# Nanobody variants against a bacterial DNA topoisomerase

The site on this bacterial DNA topoisomerase (ATP-hydrolyzing) posed a mixed chemical problem: a binder had to cover nonpolar helix surfaces while accommodating charged side chains and exposed loop backbone. No measurements entered this account; all structures and outcomes were predicted.

Target sequence, possibly a single domain: MKSFPPRSIPDVRDGLTREERVVLWMLGTLERERGGRNVPTAMLYGRVVEHIDISVPELQRILARFIGPQG

Starting nanobody (VHH): EVQLVESGGGLVQPGGSLRLSCAASGFNFAFIPMSWVRQAPGKGLEWIGRINHLGYEFYNPSLKSLVTISRDNSKNTLYLQMNSLRAEDTATYYCARNKFDLDWDDDDDRNNFDYWGQGTTVTVSS

Modelled complex:
Amino acid sequence: MKSFPPRSIPDVRDGLTREERVVLWMLGTLERERGGRNVPTAMLYGRVVEHIDISVPELQRILARFIGPQG
Amino acid sequence: EVQLVESGGGLVQPGGSLRLSCAASGFNFAFIPMSWVRQAPGKGLEWIGRINHLGYEFYNPSLKSLVTISRDNSKNTLYLQMNSLRAEDTATYYCARNKFDLDWDDDDDRNNFDYWGQGTTVTVSS
């Protein structure tokens, strides 16, 4: 069973909250579990709430912040 | 602005190896999945593979034995290692930035790209 940062993960201490770290970790891990298939946001949410207390709007805000273009 | 600049293309003999680089700037490279795509002369685009933000790699099954994708987040650089090159590997090679699918319940396995490099040309010829 993989540990909480199971492979390589961006350095999260300088710019990410605990919620953001969990979301990014779960997203990448689920993609691997699905063999590279897309991870629906509903599936991601269901797994993330097993670890942290987060609302759907907060999850969506986190995803938009890190997935969208910078600038 | 987002920029992707490929390099490392050139002429190589059949059976040879080549490593391509893609220098990225203008976005949070470490958090974004990245893909390699190629286009042979007169042909359509062919997806080679992807590496996600945790370093997991996903490949086109027909190319899996020939290629390795890697990334160096400290250098904002994506790499493609190609081995045992054949004449049919002659193409322009592009790096491309993947979009995450933000749809609530979409589980289609689609690659969607919002930014592309200009490409680097690889010619495999004896």

Residues were numbered sequentially along each chain, without an antibody numbering scheme. Initially, the nanobody's CDR1 loop met a nonpolar patch around target F66, CDR2 followed target L24 through G36, and CDR3 reached the region around target T41. Each variant was built from and compared with the baseline, the best design so far.

## 1. R50Y and L54Y

Together, R50Y and L54Y gave a large predicted loss. Binder R50 had formed a salt bridge with target E31 and hydrogen-bonded to the target G36 backbone, while binder L54 lay against target W25 and G28. The variant could not be placed reliably, and neither mutation could be singled out.

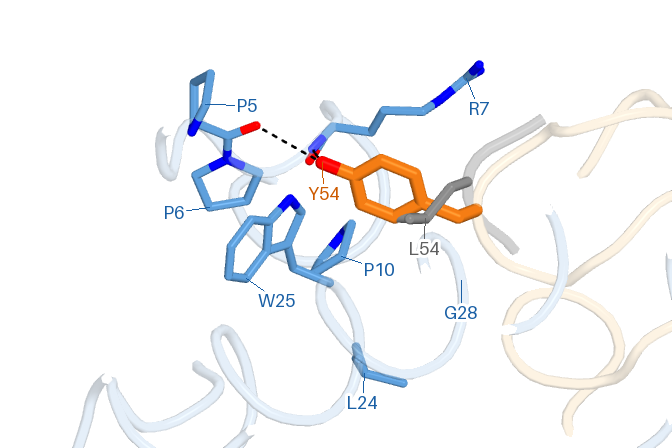
L54Y, with the old side chain gray, the new one orange, and target residues including L24, W25 and G28 blue. The close-ups each come from a single predicted structure, whose polar contacts are dashed; the discussion ignores those that don't recur across predictions.

## 2. H53L and L54V

H53L with L54V was predicted to weaken binding. Binder H53 had touched target L24 and L27 and hydrogen-bonded to the former's backbone. Leucine's side chain could not supply that bond, and valine shortened the neighbouring position, but without a dependable pose both explanations remained tentative.

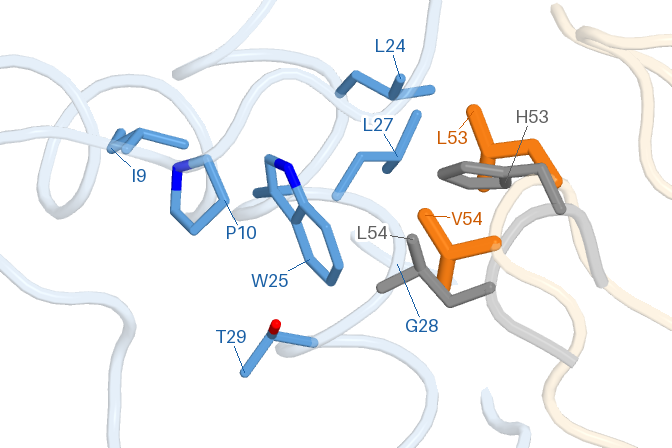
H53L and L54V with target L24, W25, L27 and G28.

## 3. L54F

L54F alone produced a predicted loss. No trustworthy pose emerged, though phenylalanine's rigid ring may have fitted poorly where leucine had rested against target W25 and G28.

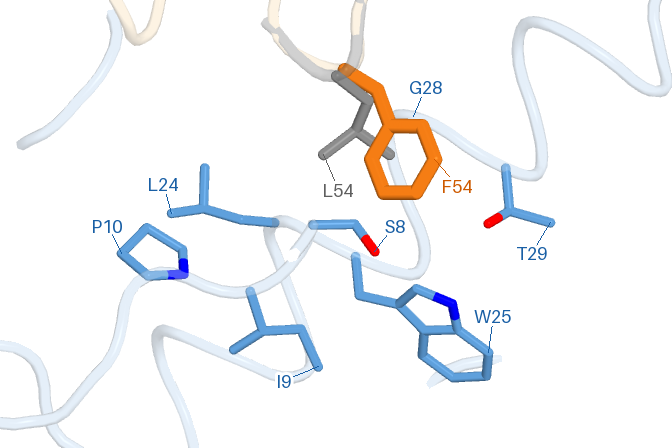
L54F near target W25, G28 and T29.

## 4. I32F

I32F was predicted to strengthen binding and entered the baseline. Isoleucine had contacted target I67; phenylalanine instead met target F66 and G71. Binder F27 also gained contact with target Q70, and binder N28 hydrogen-bonded to that residue's backbone. The ring may have helped seat the target's C-terminal tail against CDR1.

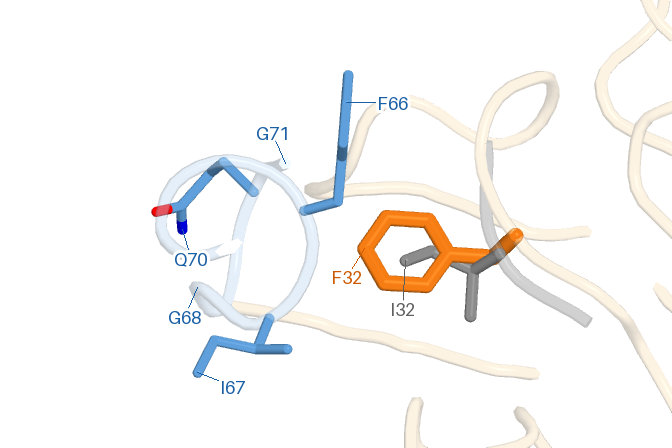
I32F among target F66, I67, Q70 and G71.

## 5. W104Y

A predicted loss followed W104Y. Tryptophan had covered target T41, A42, Y45 and V56, bonding backbone to backbone with the first two. Tyrosine only grazed target N38, and binder D103 and D106 also lost backbone hydrogen bonds, suggesting that the larger ring had anchored this stretch of CDR3.

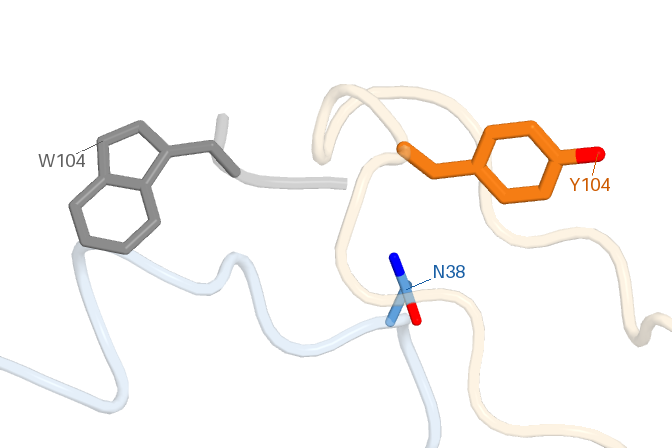
W104Y near target N38, with the old binder laid onto the new pose.

## 6. N52R and R97K

Combining N52R and R97K was predicted to weaken binding greatly. Binder N52 had hydrogen-bonded to target E31 and the target G28 backbone, and binder R97 to the target P69 backbone. Arginine may have been too long to replace asparagine, but the pose was uncertain and the two effects were inseparable.

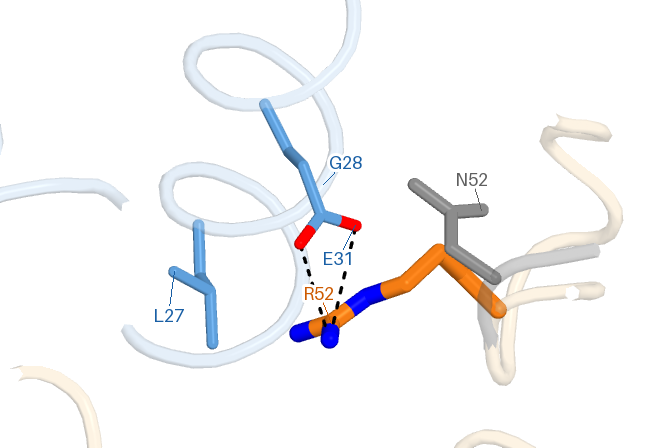
N52R beside target L27, G28 and E31.

## 7. Y56Q and D107Q

Y56Q plus D107Q brought a large predicted loss. Binder Y56 had leaned on target R32, and binder D107 had formed salt bridges with target R34 and R37. Losing the ring, the negative charge or both could have mattered; no reliable pose was available.

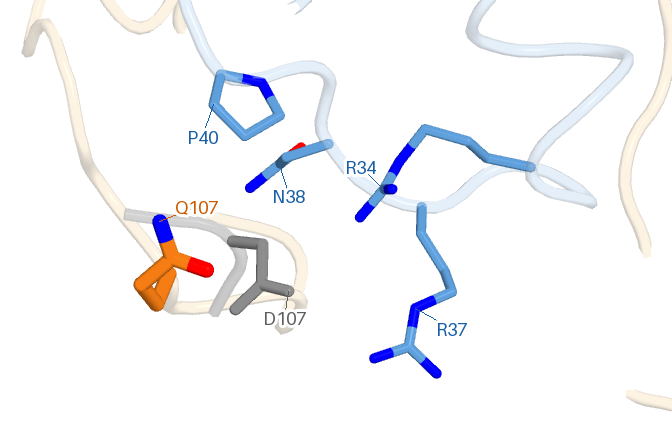
D107Q with target R34, R37, N38 and P40.

## 8. F32I and N112S

For F32I with N112S, the predicted loss was large. Isoleucine returned to target I67, and binder F27 and N28 released target Q70, undoing the contacts from variant 4. Binder position 112 had no lasting target contact before or after, so contacts could not explain any contribution from N112S.

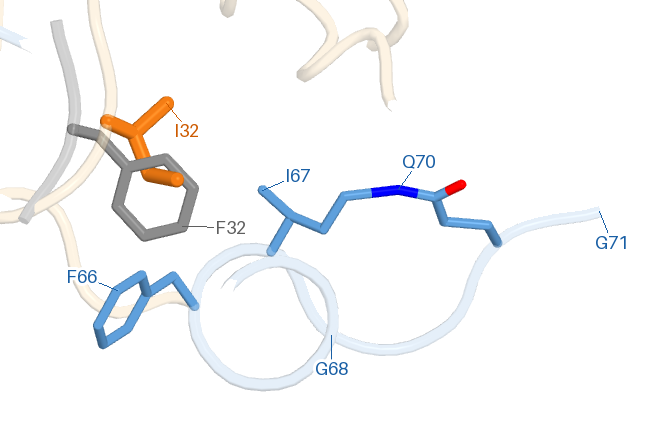
F32I alongside target F66, I67, Q70 and G71.

## 9. L54Y

On its own, L54Y was predicted to weaken binding sharply. Tyrosine kept leucine's contact with target W25 but lost target G28, while binder F27 and N28 parted from target Q70. Together with L54F, this suggested that aromatic rings fitted this part of the helix poorly.

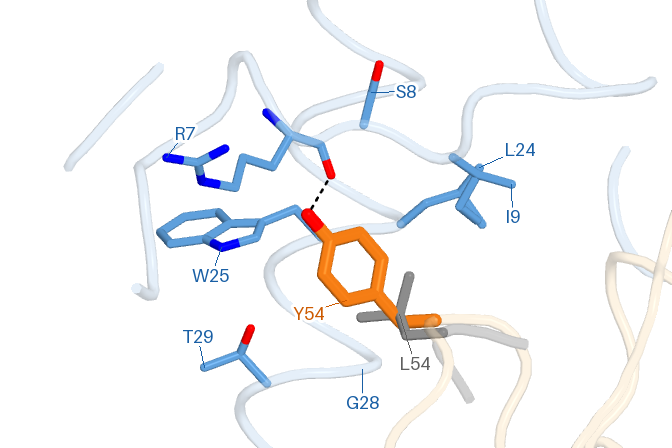
L54Y beside target L24, W25, G28 and T29.

## 10. G26A and F31I

G26A and F31I yielded a predicted gain, and both were carried forward. Binder position 31 traded target L16 for L24 while keeping target F66 and G71; binder A26 merely brushed target Q70. Better nonpolar fit or a less flexible loop may have outweighed hydrogen bonds lost by binder N28 and D106, but neither mutation was tested alone.

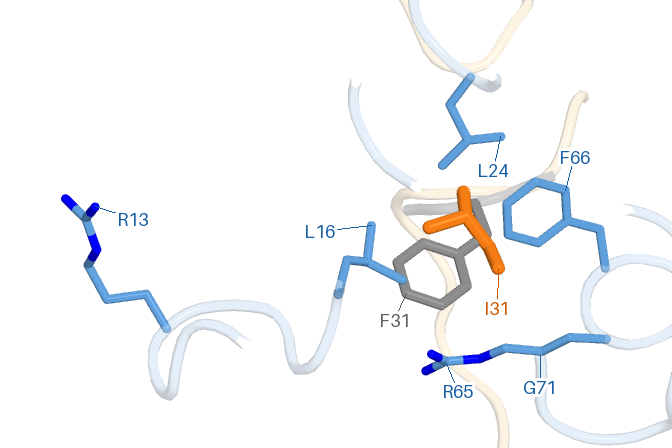
F31I among target L16, L24, F66 and G71.

## 11. K99P

K99P caused a large predicted loss. Neither lysine nor proline held a steady target contact, yet binder F27 lost target Q70, and binder I31 and F32 lost target G71. Proline's constrained backbone may have indirectly disturbed CDR1's hold on the tail in this baseline.

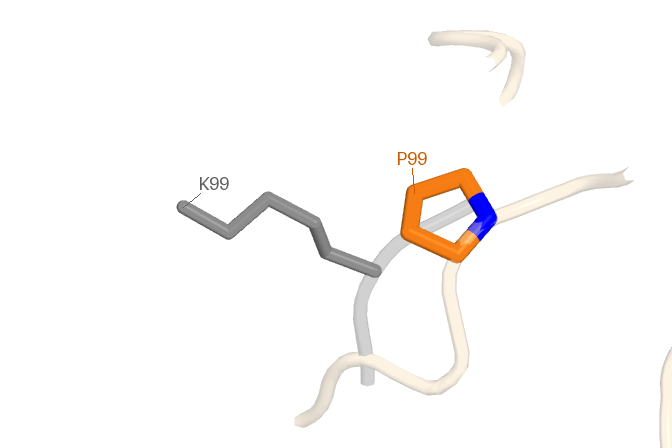
K99P, with no target residue close enough to be drawn.

## 12. D103S

D103S was predicted to strengthen binding and was retained. Serine preserved aspartate's backbone hydrogen bonds to target T41. Binder K99 gained contact with target I67, binder D107 met target P40, and binder D106 replaced D101 in hydrogen-bonding to target N38. Removing a charge from this acidic loop may have let it settle more favourably.

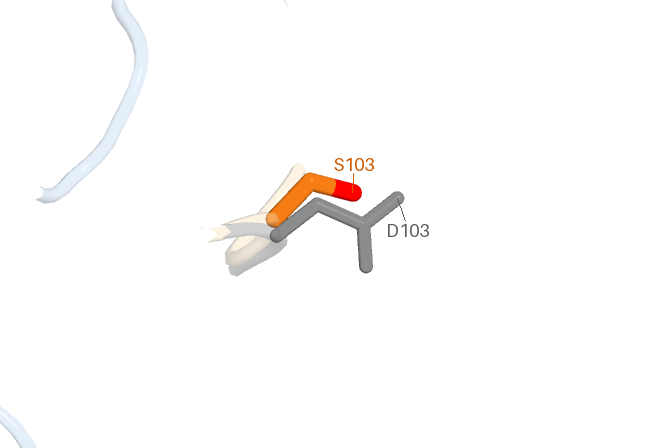
D103S, with no target residue near enough to show.

## 13. F32I and D101S

F32I paired with D101S left predicted binding essentially unchanged, so the baseline stayed. Isoleucine only skimmed target F66 and G71, where phenylalanine had packed. Binder S101 made a backbone hydrogen bond to target N38, which aspartate had simply touched, and binder R110 gained a salt bridge with target E31. Opposing effects may have cancelled.

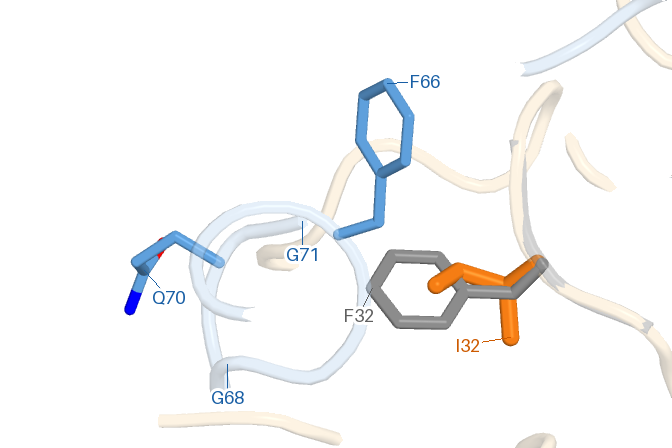
F32I near target F66, G68, Q70 and G71.

## 14. K99P and D106N

K99P with D106N gave a predicted gain, and both joined the baseline. Proline kept lysine's contact with target I67, and asparagine kept the backbone hydrogen bond to target N38, so contacts did not explain the gain. The contrast with variant 11 suggested that proline's effect depended on the surrounding loop, now less acidic, or that D106N outweighed its cost.

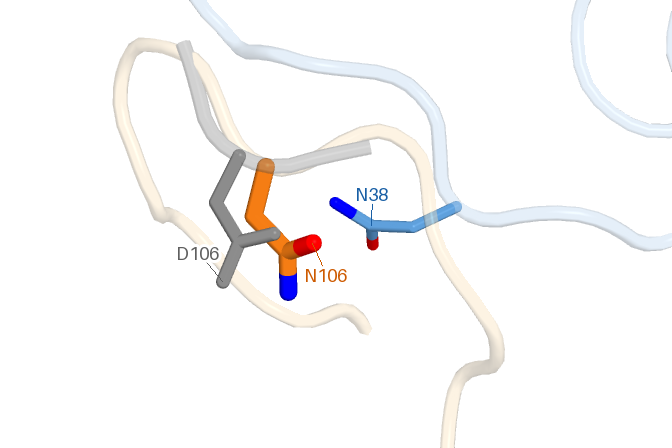
D106N beside target N38.

## 15. F27S

F27S was predicted to weaken binding. Phenylalanine had rested on target Q70, whereas serine found no lasting partner. Binder N28 and F32 also lost target Q70, suggesting that the ring had supported their grip on the tail.

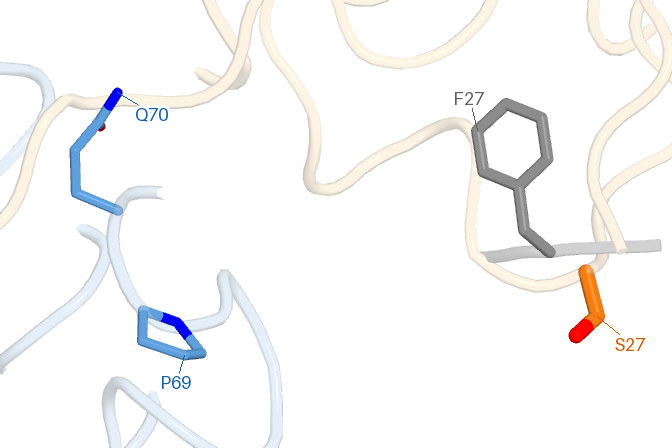
F27S with target P69 and Q70.

## 16. D105I

The result of D105I was a large predicted loss. Both side chains scarcely reached target P40, leaving no direct explanation. Binder F32 lost target F66 and Q70, and binder R97 lost its bond to the target G68 backbone, perhaps because the branched, nonpolar residue reshaped CDR3.

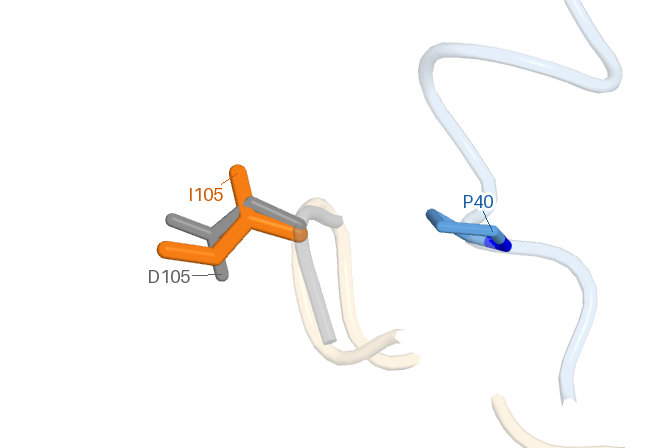
D105I near target P40.

## 17. H53L and L102W

H53L and L102W together were predicted to weaken binding substantially. Binder position 53 lost its hydrogen bond to the target L24 backbone. At binder position 102, tryptophan kept target L63 but exchanged target I67 for L27 and F66. Its bulk may have displaced CDR1, which lost contacts with target L24, F66 and Q70, although neither mutation was isolated.

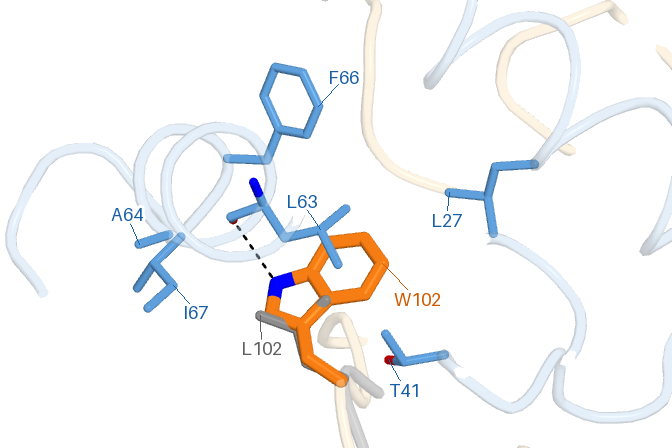
L102W among target L27, T41, L63, F66 and I67.

## The resulting design

Variant 14 was best overall, with a large predicted gain over the start. It carried G26A, F31I, I32F, K99P, D103S and D106N.

Final sequence: EVQLVESGGGLVQPGGSLRLSCAASAFNFAIFPMSWVRQAPGKGLEWIGRINHLGYEFYNPSLKSLVTISRDNSKNTLYLQMNSLRAEDTATYYCARNPFDLSWDNDDDRNNFDYWGQGTTVTVSS

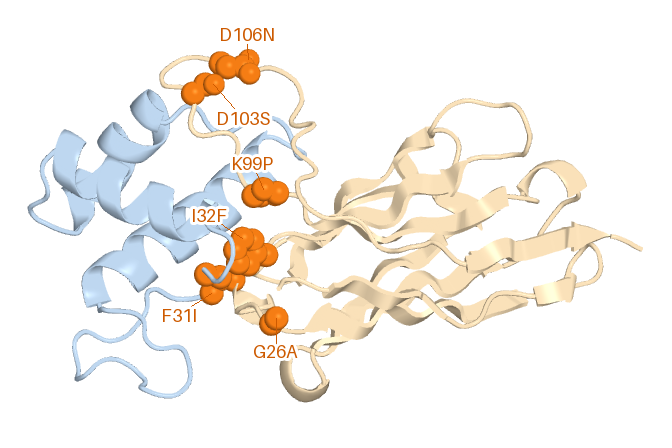
The final complex, with the target pale blue, the binder pale orange and side chains differing from the start as orange spheres.

## What the target wanted from a binder

In CDR1, the predictions favoured phenylalanines at binder positions 27 and 32 against the target's tail, supported by backbone pairing from binder N28. Isoleucine at binder position 31 was favoured jointly with alanine at 26.

In CDR2, the preferred design kept leucine at binder position 54 against target W25 and G28. Binder R50, N52 and H53 supplied charge and hydrogen bonds, and binder Y56 and F58 aromatic packing, though none of these five was tested singly.

In CDR3, the predictions favoured tryptophan at binder position 104 and fewer acidic residues, with serine at 103 and asparagine at 106 (introduced alongside proline at 99) bonding through their backbones. Binder F100 and L102 provided nonpolar contact. Charge removal did not always help: D105I fared badly, as did D107Q with Y56Q. The predictions also argued against aromatic rings at binder position 54, the pairs that enlarged 52 or 102, and introducing proline without regard to the surrounding loop.